# Shaping a minibinder against YcgZ

The target is YcgZ from Mixta, a putative two-component-system connector protein; the sequence may cover just one domain. All structures here are computer models, and all outcomes are predictions made from them, not measurements.

Target: MMQQQRWTPEAGCKPVQPYAMADSTIPTRQETLGQVVEDILRAGQSVNRKAICSRLLVKLDGAAGTEMETHYHGLLALVLGRE

Starting design: QRRRRRLSRRIYRRFLRQFRRFVERILENVPDGEAREHAEIFLELFRQNEDLAVLAFRIFVRLIARRTKDEKVRKIVEEAARLLEEFMEFLRNQ

Backbone model:
């Protein structure tokens, strides 16, 4: 499904996705994986399972004791094919 | 020089086996729940990405240490912390 969200405030800026509006909300899995892949590419590194897991592990460590812990843990499970 | 690097690599792999066995011990001693899921993810990560085992193990130990209220599991975690200290000392001496 395309970005059917109407323009939000600050028209002239890129559209805001409806699922990741505030810093207090948990990003979608797609948003986090997209950012991880982008970071890997900007670092001039190959995108592969190991690189993604490495960055997710660092994020998991920094998120200990927060709601983001469960988010990153689930992404690790997804990338490893566990679910 | 070359011999020293081979021995160091063998000792390093021995630590990785100890890390894996430690996680398996946690699995045997925790009920179903997040601690068990963490242990299972670590084992899968180790299986697929041996190079990440050290990082994953450090994070795993910290996560389990925060979550456990079981005395038996806490003692196993304390053993893991000592294993990590031995490993860090090994790395400093390379």
């Amino acid at each position: 499904m395309m970005q059917q969200q109407r323009w939000t405030p600050e028209a002239g800026c890129k559209p805001v996705q409806p699922y990741a509006m505030a810093d207090s909300t948990i990003p979608t899995r797609q948003e986090t994986l997209g950012q991880v892949v982008e970071d890997i590419l900007r670092a001039g590194q190959s995108v592969n399972r190991k690189a993604i897991c490495s960055r997710l592990l660092v994020k998991l460590d920094g998120a200990a004791g927060t709601e983001m812990e469960t988010h990153y843990h689930g992404l690790l499970a997804l990338v490893l094919g566990r679910e | 020089q070359r011999r020293r690097r081979r021995l160091s690599r063998r000792i390093y792999r021995r630590f990785l086996r100890q890390f894996r066995r430690f996680v398996e011990r946690i699995l045997e001693n925790v009920p179903d729940g997040e601690a068990r899921e963490h242990a299972e993810i670590f084992l899968e990560l180790f299986r697929q990405n041996e190079d990440l085992a050290v990082l994953a193990f450090r994070i795993f130990v910290r996560l389990i240490a925060r979550r456990t209220k079981d005395e038996k599991v806490r003692k196993i975690v304390e053993e893991a912390a000592r294993l990590l200290e031995e490993f860090m000392e090994f790395l400093r001496n390379q």

The 94-residue binder sits against the target through its second and third helices. Its Ile41, Leu45, Leu52, Leu55 and Ile59 cover a largely nonpolar surface that includes target Cys53, Leu57, Leu76, Ala77 and Leu80. Around this patch, binder Glu40, Asp51, Arg62 and Arg67 form salt bridges with target Arg82, Lys50, Asp61 and Glu69, respectively.

Each round changes binder residues in the reference, meaning the best design so far, and is ranked against it.

## Round 1

Glu40→Gln + Glu44→Met + Leu52→Thr alters both interface helices. Glu40 pairs with target Arg82, Glu44 rests on target Leu80, and Leu52 lies against target Lys50 and Ser54.

The variant ranks worse. Gln40 hydrogen-bonds to Arg82 and Met44 reaches both Leu80 and Arg82, but Thr52 keeps only Ser54, and binder Asp51 loses its salt bridge. A looser hold on Lys50 may be the cost, though no change is isolated.

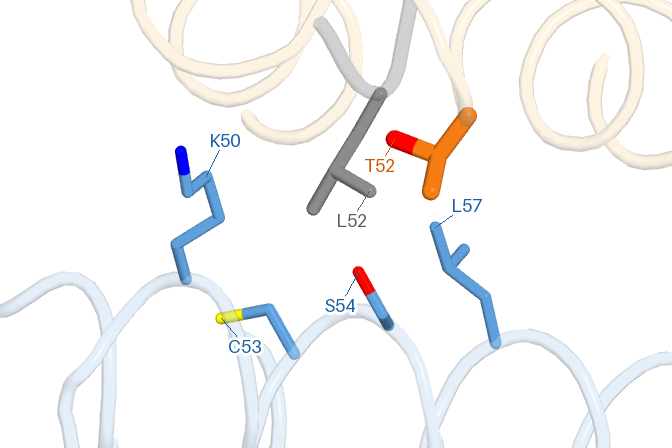
Leu52→Thr beside target Lys50, Cys53, Ser54 and Leu57, with the old side chain gray, the new one orange and target residues blue. These views use one predicted model apiece and draw its polar contacts as dashes; the description keeps to bonds found in a majority of the models.

## Round 2

Asp51→Asn removes the helix 3 charge that pairs with target Lys50.

This ranks worse. Asn51 makes no lasting target contact, so the lost salt bridge probably matters in this setting.

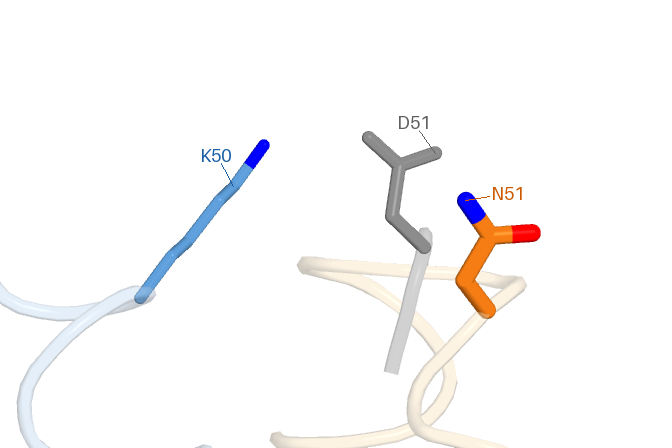
Asp51→Asn with target Lys50.

## Round 3

The changes are Leu45→Asn + Asn49→Gln + Ile59→Val + Leu63→Gln. On the target, Leu45 touches Cys53, Leu57 and Leu80; Asn49 touches Lys50; Ile59 meets Leu57 and Asp61; and Leu63 meets Leu60 and Ala64.

The combination ranks worse, and its placement is too uncertain to read contacts from. Putting polar amides in place of two leucines on a nonpolar surface is a plausible cause.

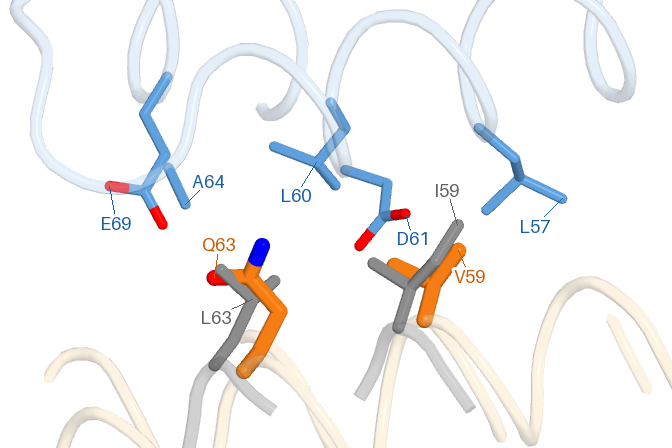
Ile59→Val and Leu63→Gln near target Leu57, Leu60, Asp61 and Ala64.

## Round 4

Ala56→Ser + Arg62→Tyr + Arg66→Trp lies entirely in helix 3. Ala56 touches target Leu57, Arg62 pairs with target Asp61, and Arg66 leans on target Ala64.

The result ranks far worse, with no reliable binding arrangement. Tyrosine cannot replace a salt bridge and serine brings a hydroxyl near a leucine, but the blame cannot be divided.

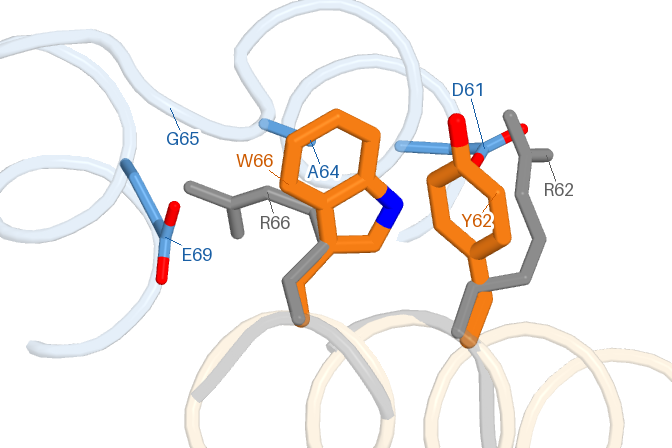
Arg66→Trp and Arg62→Tyr, laid onto the reference's pose, near target Asp61, Ala64 and Glu69.

## Round 5

In Glu44→Met + Leu52→Met + Leu55→His, the outgoing residues contact the target at Leu80, at Lys50 and Ser54, and at Leu57, respectively.

It ranks worse, and the model cannot place the binder with confidence. The more polar histidine may suit Leu57 poorly, though either methionine could contribute.

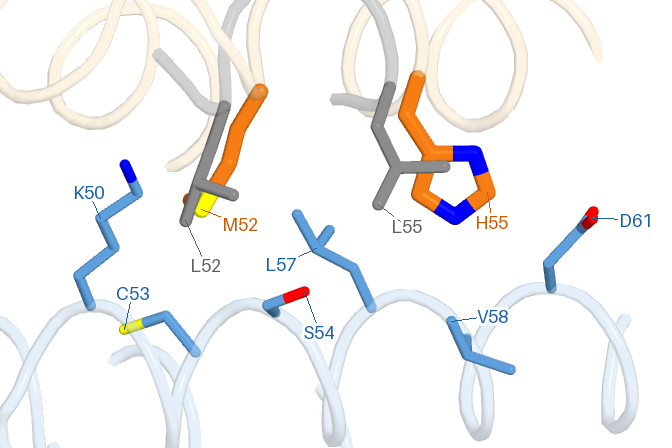
Leu52→Met and Leu55→His around target Lys50, Ser54 and Leu57.

## Round 6

Leu52→Phe puts an aromatic ring where leucine meets target Lys50 and Ser54.

The change ranks worse. Phe52 adds contacts with target Cys53 and Leu57, and binder Arg58 gains a salt bridge to target Asp61. However, binder Asp51 lets go of Lys50, and binder Gln48 loses its hydrogen bond to the target's Leu80 backbone. The ring seems to fit at its neighbours' expense.

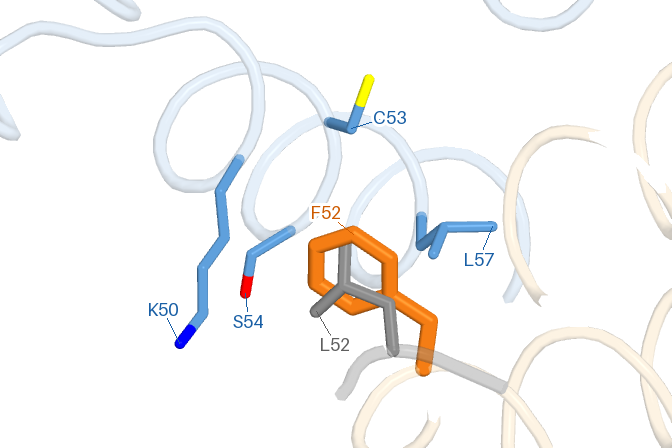
Leu52→Phe among target Lys50, Cys53, Ser54 and Leu57.

## Round 7

Ser8→Pro changes a helix 1 residue with no regular target contact.

The ranking is about the same, and the reference stays. Proline can disrupt a helix, but this one also lies away from the target.

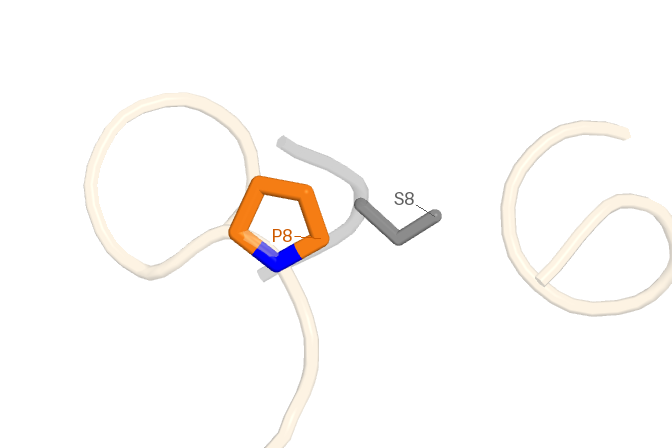
Ser8→Pro, with no target residue close enough to draw.

## Round 8

Asn49→Phe sits in the loop between helices 2 and 3, where the asparagine touches target Lys50.

This variant ranks better and becomes the reference. Phe49 contacts target Arg49, Lys50, Cys53 and Leu80. The ring likely extends the nonpolar core, covering Cys53 and Leu80 while lying along the hydrocarbon stems of the two basic residues.

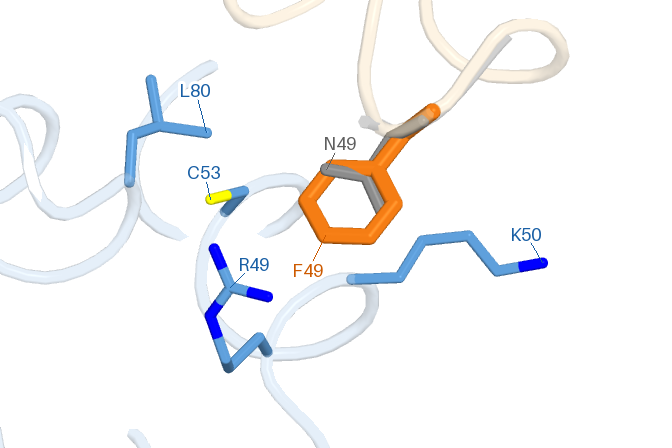
Asn49→Phe with target Arg49, Lys50, Cys53 and Leu80.

## Round 9

Leu52→Ile replaces a leucine that now touches target Lys50, Cys53 and Ser54.

Isoleucine ranks worse, keeping only Lys50. The two residues are the same size, so shape is the likely issue: isoleucine branches closer to the backbone.

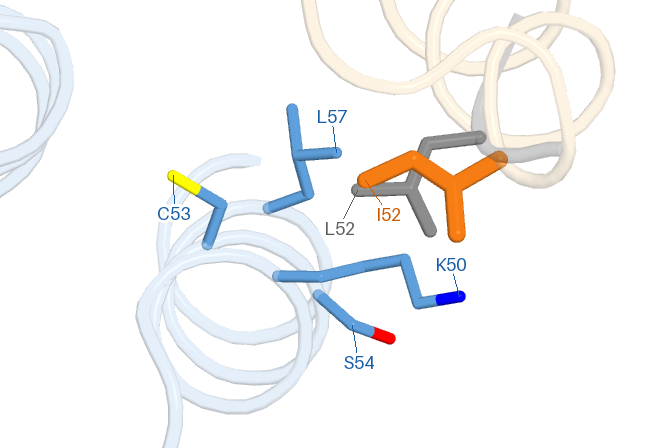
Leu52→Ile near target Lys50, Cys53, Ser54 and Leu57.

## Round 10

Glu44→Leu + Leu52→Gln + Leu55→Ala changes the residues covering target Leu80 and Arg82, target Lys50, Cys53 and Ser54, and target Leu57, in that order.

Together they rank far worse. Leu44 keeps its partners, Gln52 hydrogen-bonds to the Lys50 backbone but leaves Cys53, and Ala55 falls short of the target. The new bond apparently cannot repay the lost nonpolar contact.

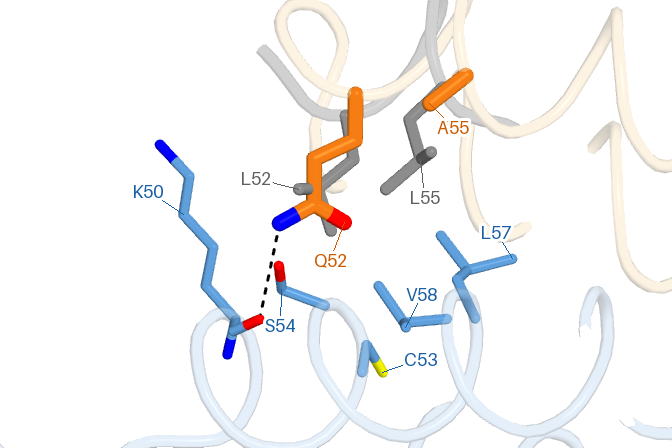
Leu52→Gln and Leu55→Ala facing target Lys50, Cys53, Ser54 and Leu57.

## Round 11

Leu52→Val shortens the side chain lying against target Lys50, Cys53 and Ser54.

Valine ranks worse and, like isoleucine, retains only Lys50. With the larger phenylalanine also falling behind, the site appears to need leucine's particular shape as well as its nonpolar character.

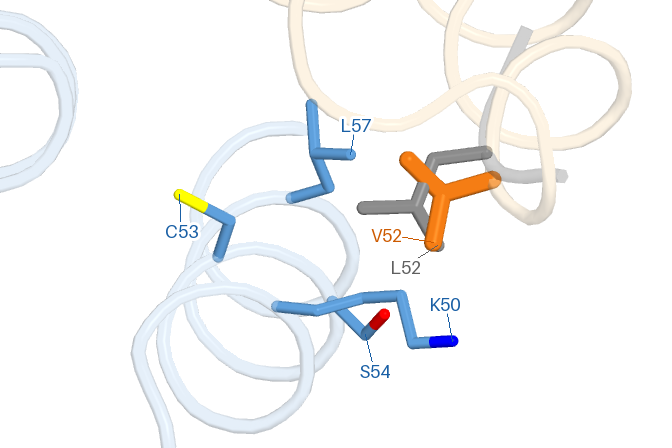
Leu52→Val beside target Lys50, Cys53, Ser54 and Leu57.

## Round 12

Arg66→Tyr changes the helix 3 residue resting on target Ala64, in a loop.

It ranks level with the reference and is not kept. Tyr66 only grazes Ala64, suggesting that this edge contact contributes little.

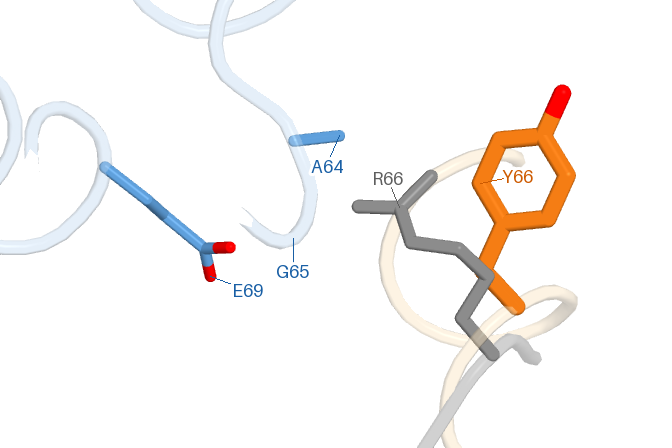
Arg66→Tyr near target Ala64, Gly65 and Glu69.

## Round 13

Next comes Glu34→Met + Gln48→Asp + Ala56→Arg. Glu34 sits near the like charge of target Glu69, Gln48 hydrogen-bonds to target Arg49 and the Leu80 backbone, and Ala56 touches target Leu57.

The design ranks far worse. Met34 skims target Thr70, Asp48 loses both hydrogen bonds, and Arg56 still meets Leu57. Binder Phe49 also leaves target Cys53, and binder Glu37 and His38 lose hydrogen bonds to target His73 and Glu69. Aspartate's short reach and arginine's bulk could each outweigh the relieved repulsion.

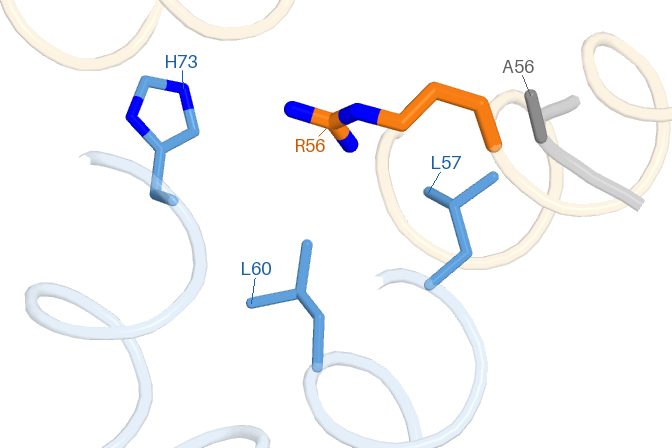
Ala56→Arg with target Leu57, Leu60 and His73.

## Round 14

For Phe42→Val + Glu44→Leu + Ala56→Leu, the original Phe42 brushes target Leu57 and Leu60, Glu44 lies on target Leu80 and Arg82, and Ala56 meets Leu57.

This set ranks far worse. Both new leucines keep their positions' contacts, but Val42 no longer reaches the target. Binder Gln48 loses its hydrogen bonds and binder Phe49 comes off Leu80, hinting that the redistributed bulk shifts the fit.

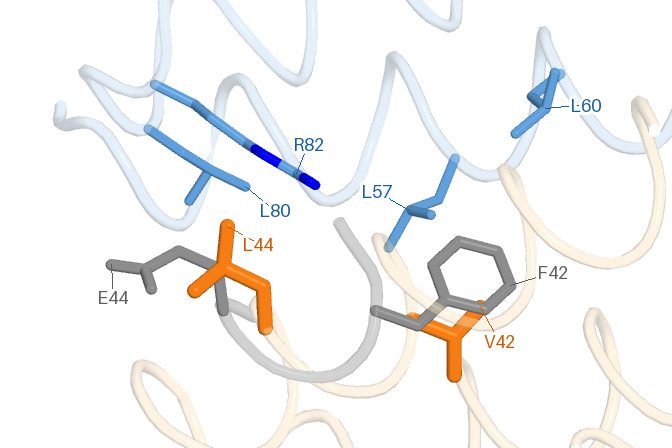
Glu44→Leu and Phe42→Val with target Leu57, Leu60, Leu80 and Arg82.

## Round 15

The changes are Glu40→Gln + Asp51→Gly + Leu63→Tyr + Asp70→Ser. Glu40 and Asp51 pair with target Arg82 and Lys50, Leu63 touches target Leu60 and Ala64, and Asp70, in a loop, has no stable partner.

The ranking hardly moves, so the reference stands. Gln40 hydrogen-bonds to Arg82, Gly51 just brushes Lys50, Tyr63 rests on target Glu69, and Ser70 stays clear. Binder Arg58 gains a salt bridge to target Asp61 and the Glu34 repulsion goes, as do the Glu37 and His38 hydrogen bonds to His73 and Glu69. Gains and losses may cancel, and the Asp51 bridge does not look indispensable.

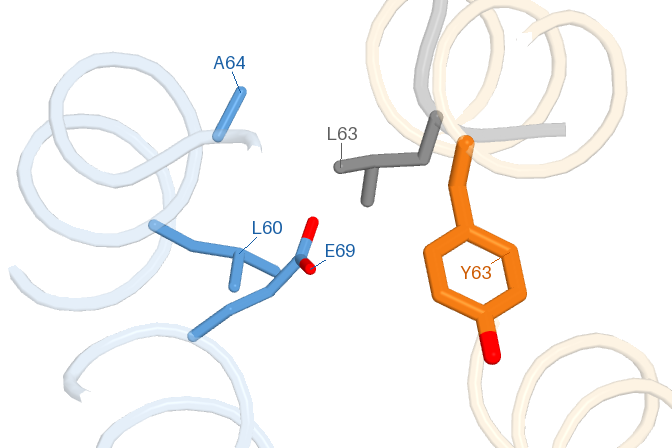
Leu63→Tyr near target Leu60, Ala64 and Glu69.

## Round 16

Ile41→Phe enlarges a helix 2 residue touching target His73, Ala77, Leu80 and Arg82.

The larger residue ranks worse. Phe41 gains target Leu76 but loses Ala77 and Arg82, while binder Glu37 and His38 lose hydrogen bonds to target His73 and Glu69. The ring may be too bulky to settle against Ala77.

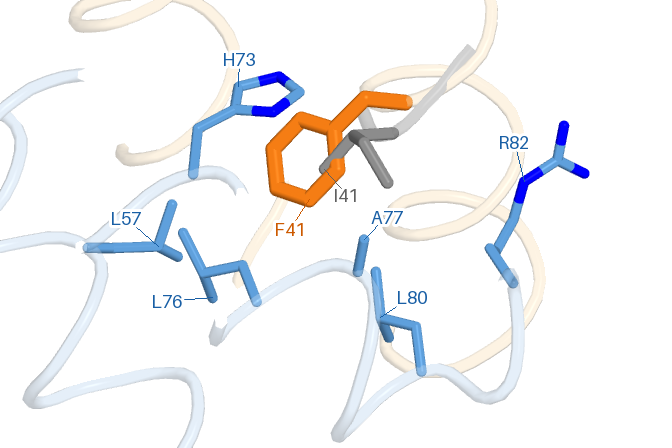
Ile41→Phe among target His73, Leu76, Ala77, Leu80 and Arg82.

## Round 17

In Arg2→Asp + His38→Ile + Ile41→Leu, Arg2 is off the interface, His38 hydrogen-bonds to target Glu69 and His73, and Ile41 touches target His73, Ala77, Leu80 and Arg82.

The trio ranks better and is carried forward. Asp2 makes no contact, and Ile38 only skims Glu69 and His73. Leu41 gives up Arg82 but adds target Leu76 while keeping Ala77, which phenylalanine did not. Binder Phe42 settles onto target Leu60, and the Glu34 repulsion disappears. Better nonpolar packing may outweigh the lost hydrogen bonds, though no single change can take the credit.

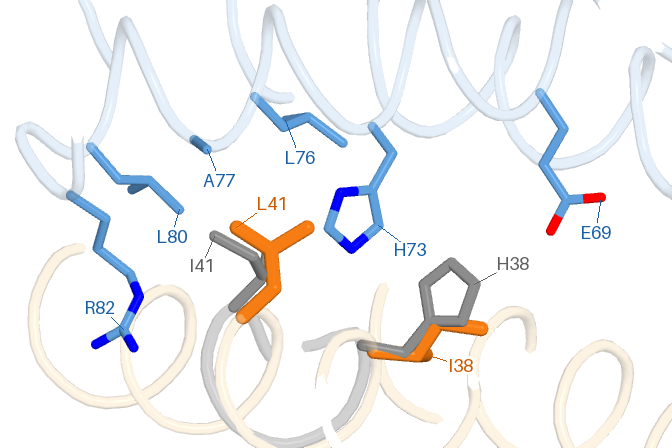
Ile41→Leu and His38→Ile near target Glu69, His73, Leu76, Ala77 and Leu80.

## Round 18

Val54→Glu + Ile59→Val + Leu63→Tyr + Met88→Ile combines two positions lacking steady target contacts, 54 and 88, with Ile59, on target Leu57 and Asp61, and Leu63, on target Leu60.

This ranks better and becomes the reference. Glu54 and Ile88 stay off the interface. Val59 adds Leu60, while Tyr63 lies against target Leu60, Glu69 and His73 and hydrogen-bonds to His73. Binder Leu55 gains target Ser54 and Val58, although Leu52 leaves Cys53. Tyr63 lacked that hydrogen bond in round 15, so any benefit probably depends on its neighbours, perhaps the smaller Val59 or the replaced His38.

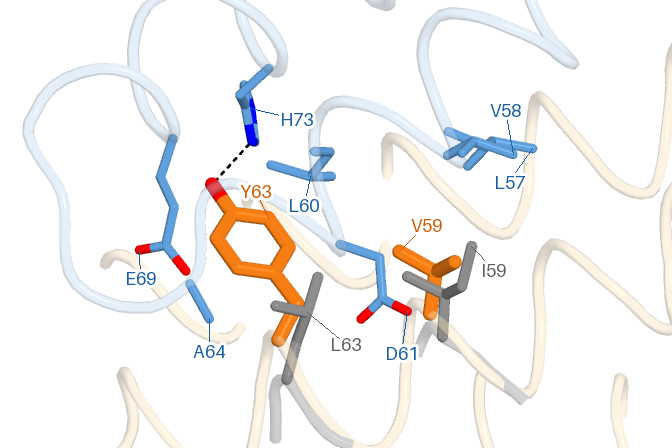
Ile59→Val and Leu63→Tyr with target Leu57, Leu60, Asp61, Glu69 and His73.

## The final design

The best design is that of round 18, which also carries the changes from rounds 8 and 17. It ranks far better than the start, and its interface is predicted with confidence.

Final sequence: QDRRRRLSRRIYRRFLRQFRRFVERILENVPDGEAREIAELFLELFRQFEDLAELAFRVFVRYIARRTKDEKVRKIVEEAARLLEEFIEFLRNQ

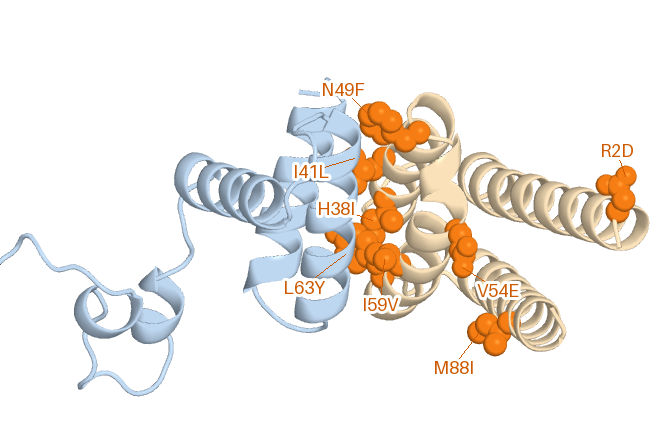
The final complex, target pale blue and binder pale orange, with side chains that differ from the start as orange spheres.

## What this target wants

The predictions favor a continuous nonpolar face over target Cys53, Leu57, Leu60, Leu76, Ala77 and Leu80, supplied by binder Leu41, Phe42, Leu45, Leu55 and Val59. An aromatic ring at binder position 49 is the one gain shown in isolation. Position 52 favors leucine, beside target Lys50 and Ser54. Tyr63, combining a ring with a hydrogen bond to target His73, is supported only alongside other changes.

At the rim, the favored design keeps Gln48 for hydrogen bonds to target Arg49 and the Leu80 backbone. Its acidic Glu40 and Asp51 face target Arg82 and Lys50, and its arginines at 62, 66 and 67 face target Asp61 and Glu69, though position 66 tolerated tyrosine.

The predictions argue against replacing Leu52, against phenylalanine at 41, and against removing the Asp51 charge on its own. Less certainly, since these changes came only in combinations, they discourage polar or shortened residues at 45 and 55, shortening Phe42 or Gln48, and replacing Glu44 or the small Ala56.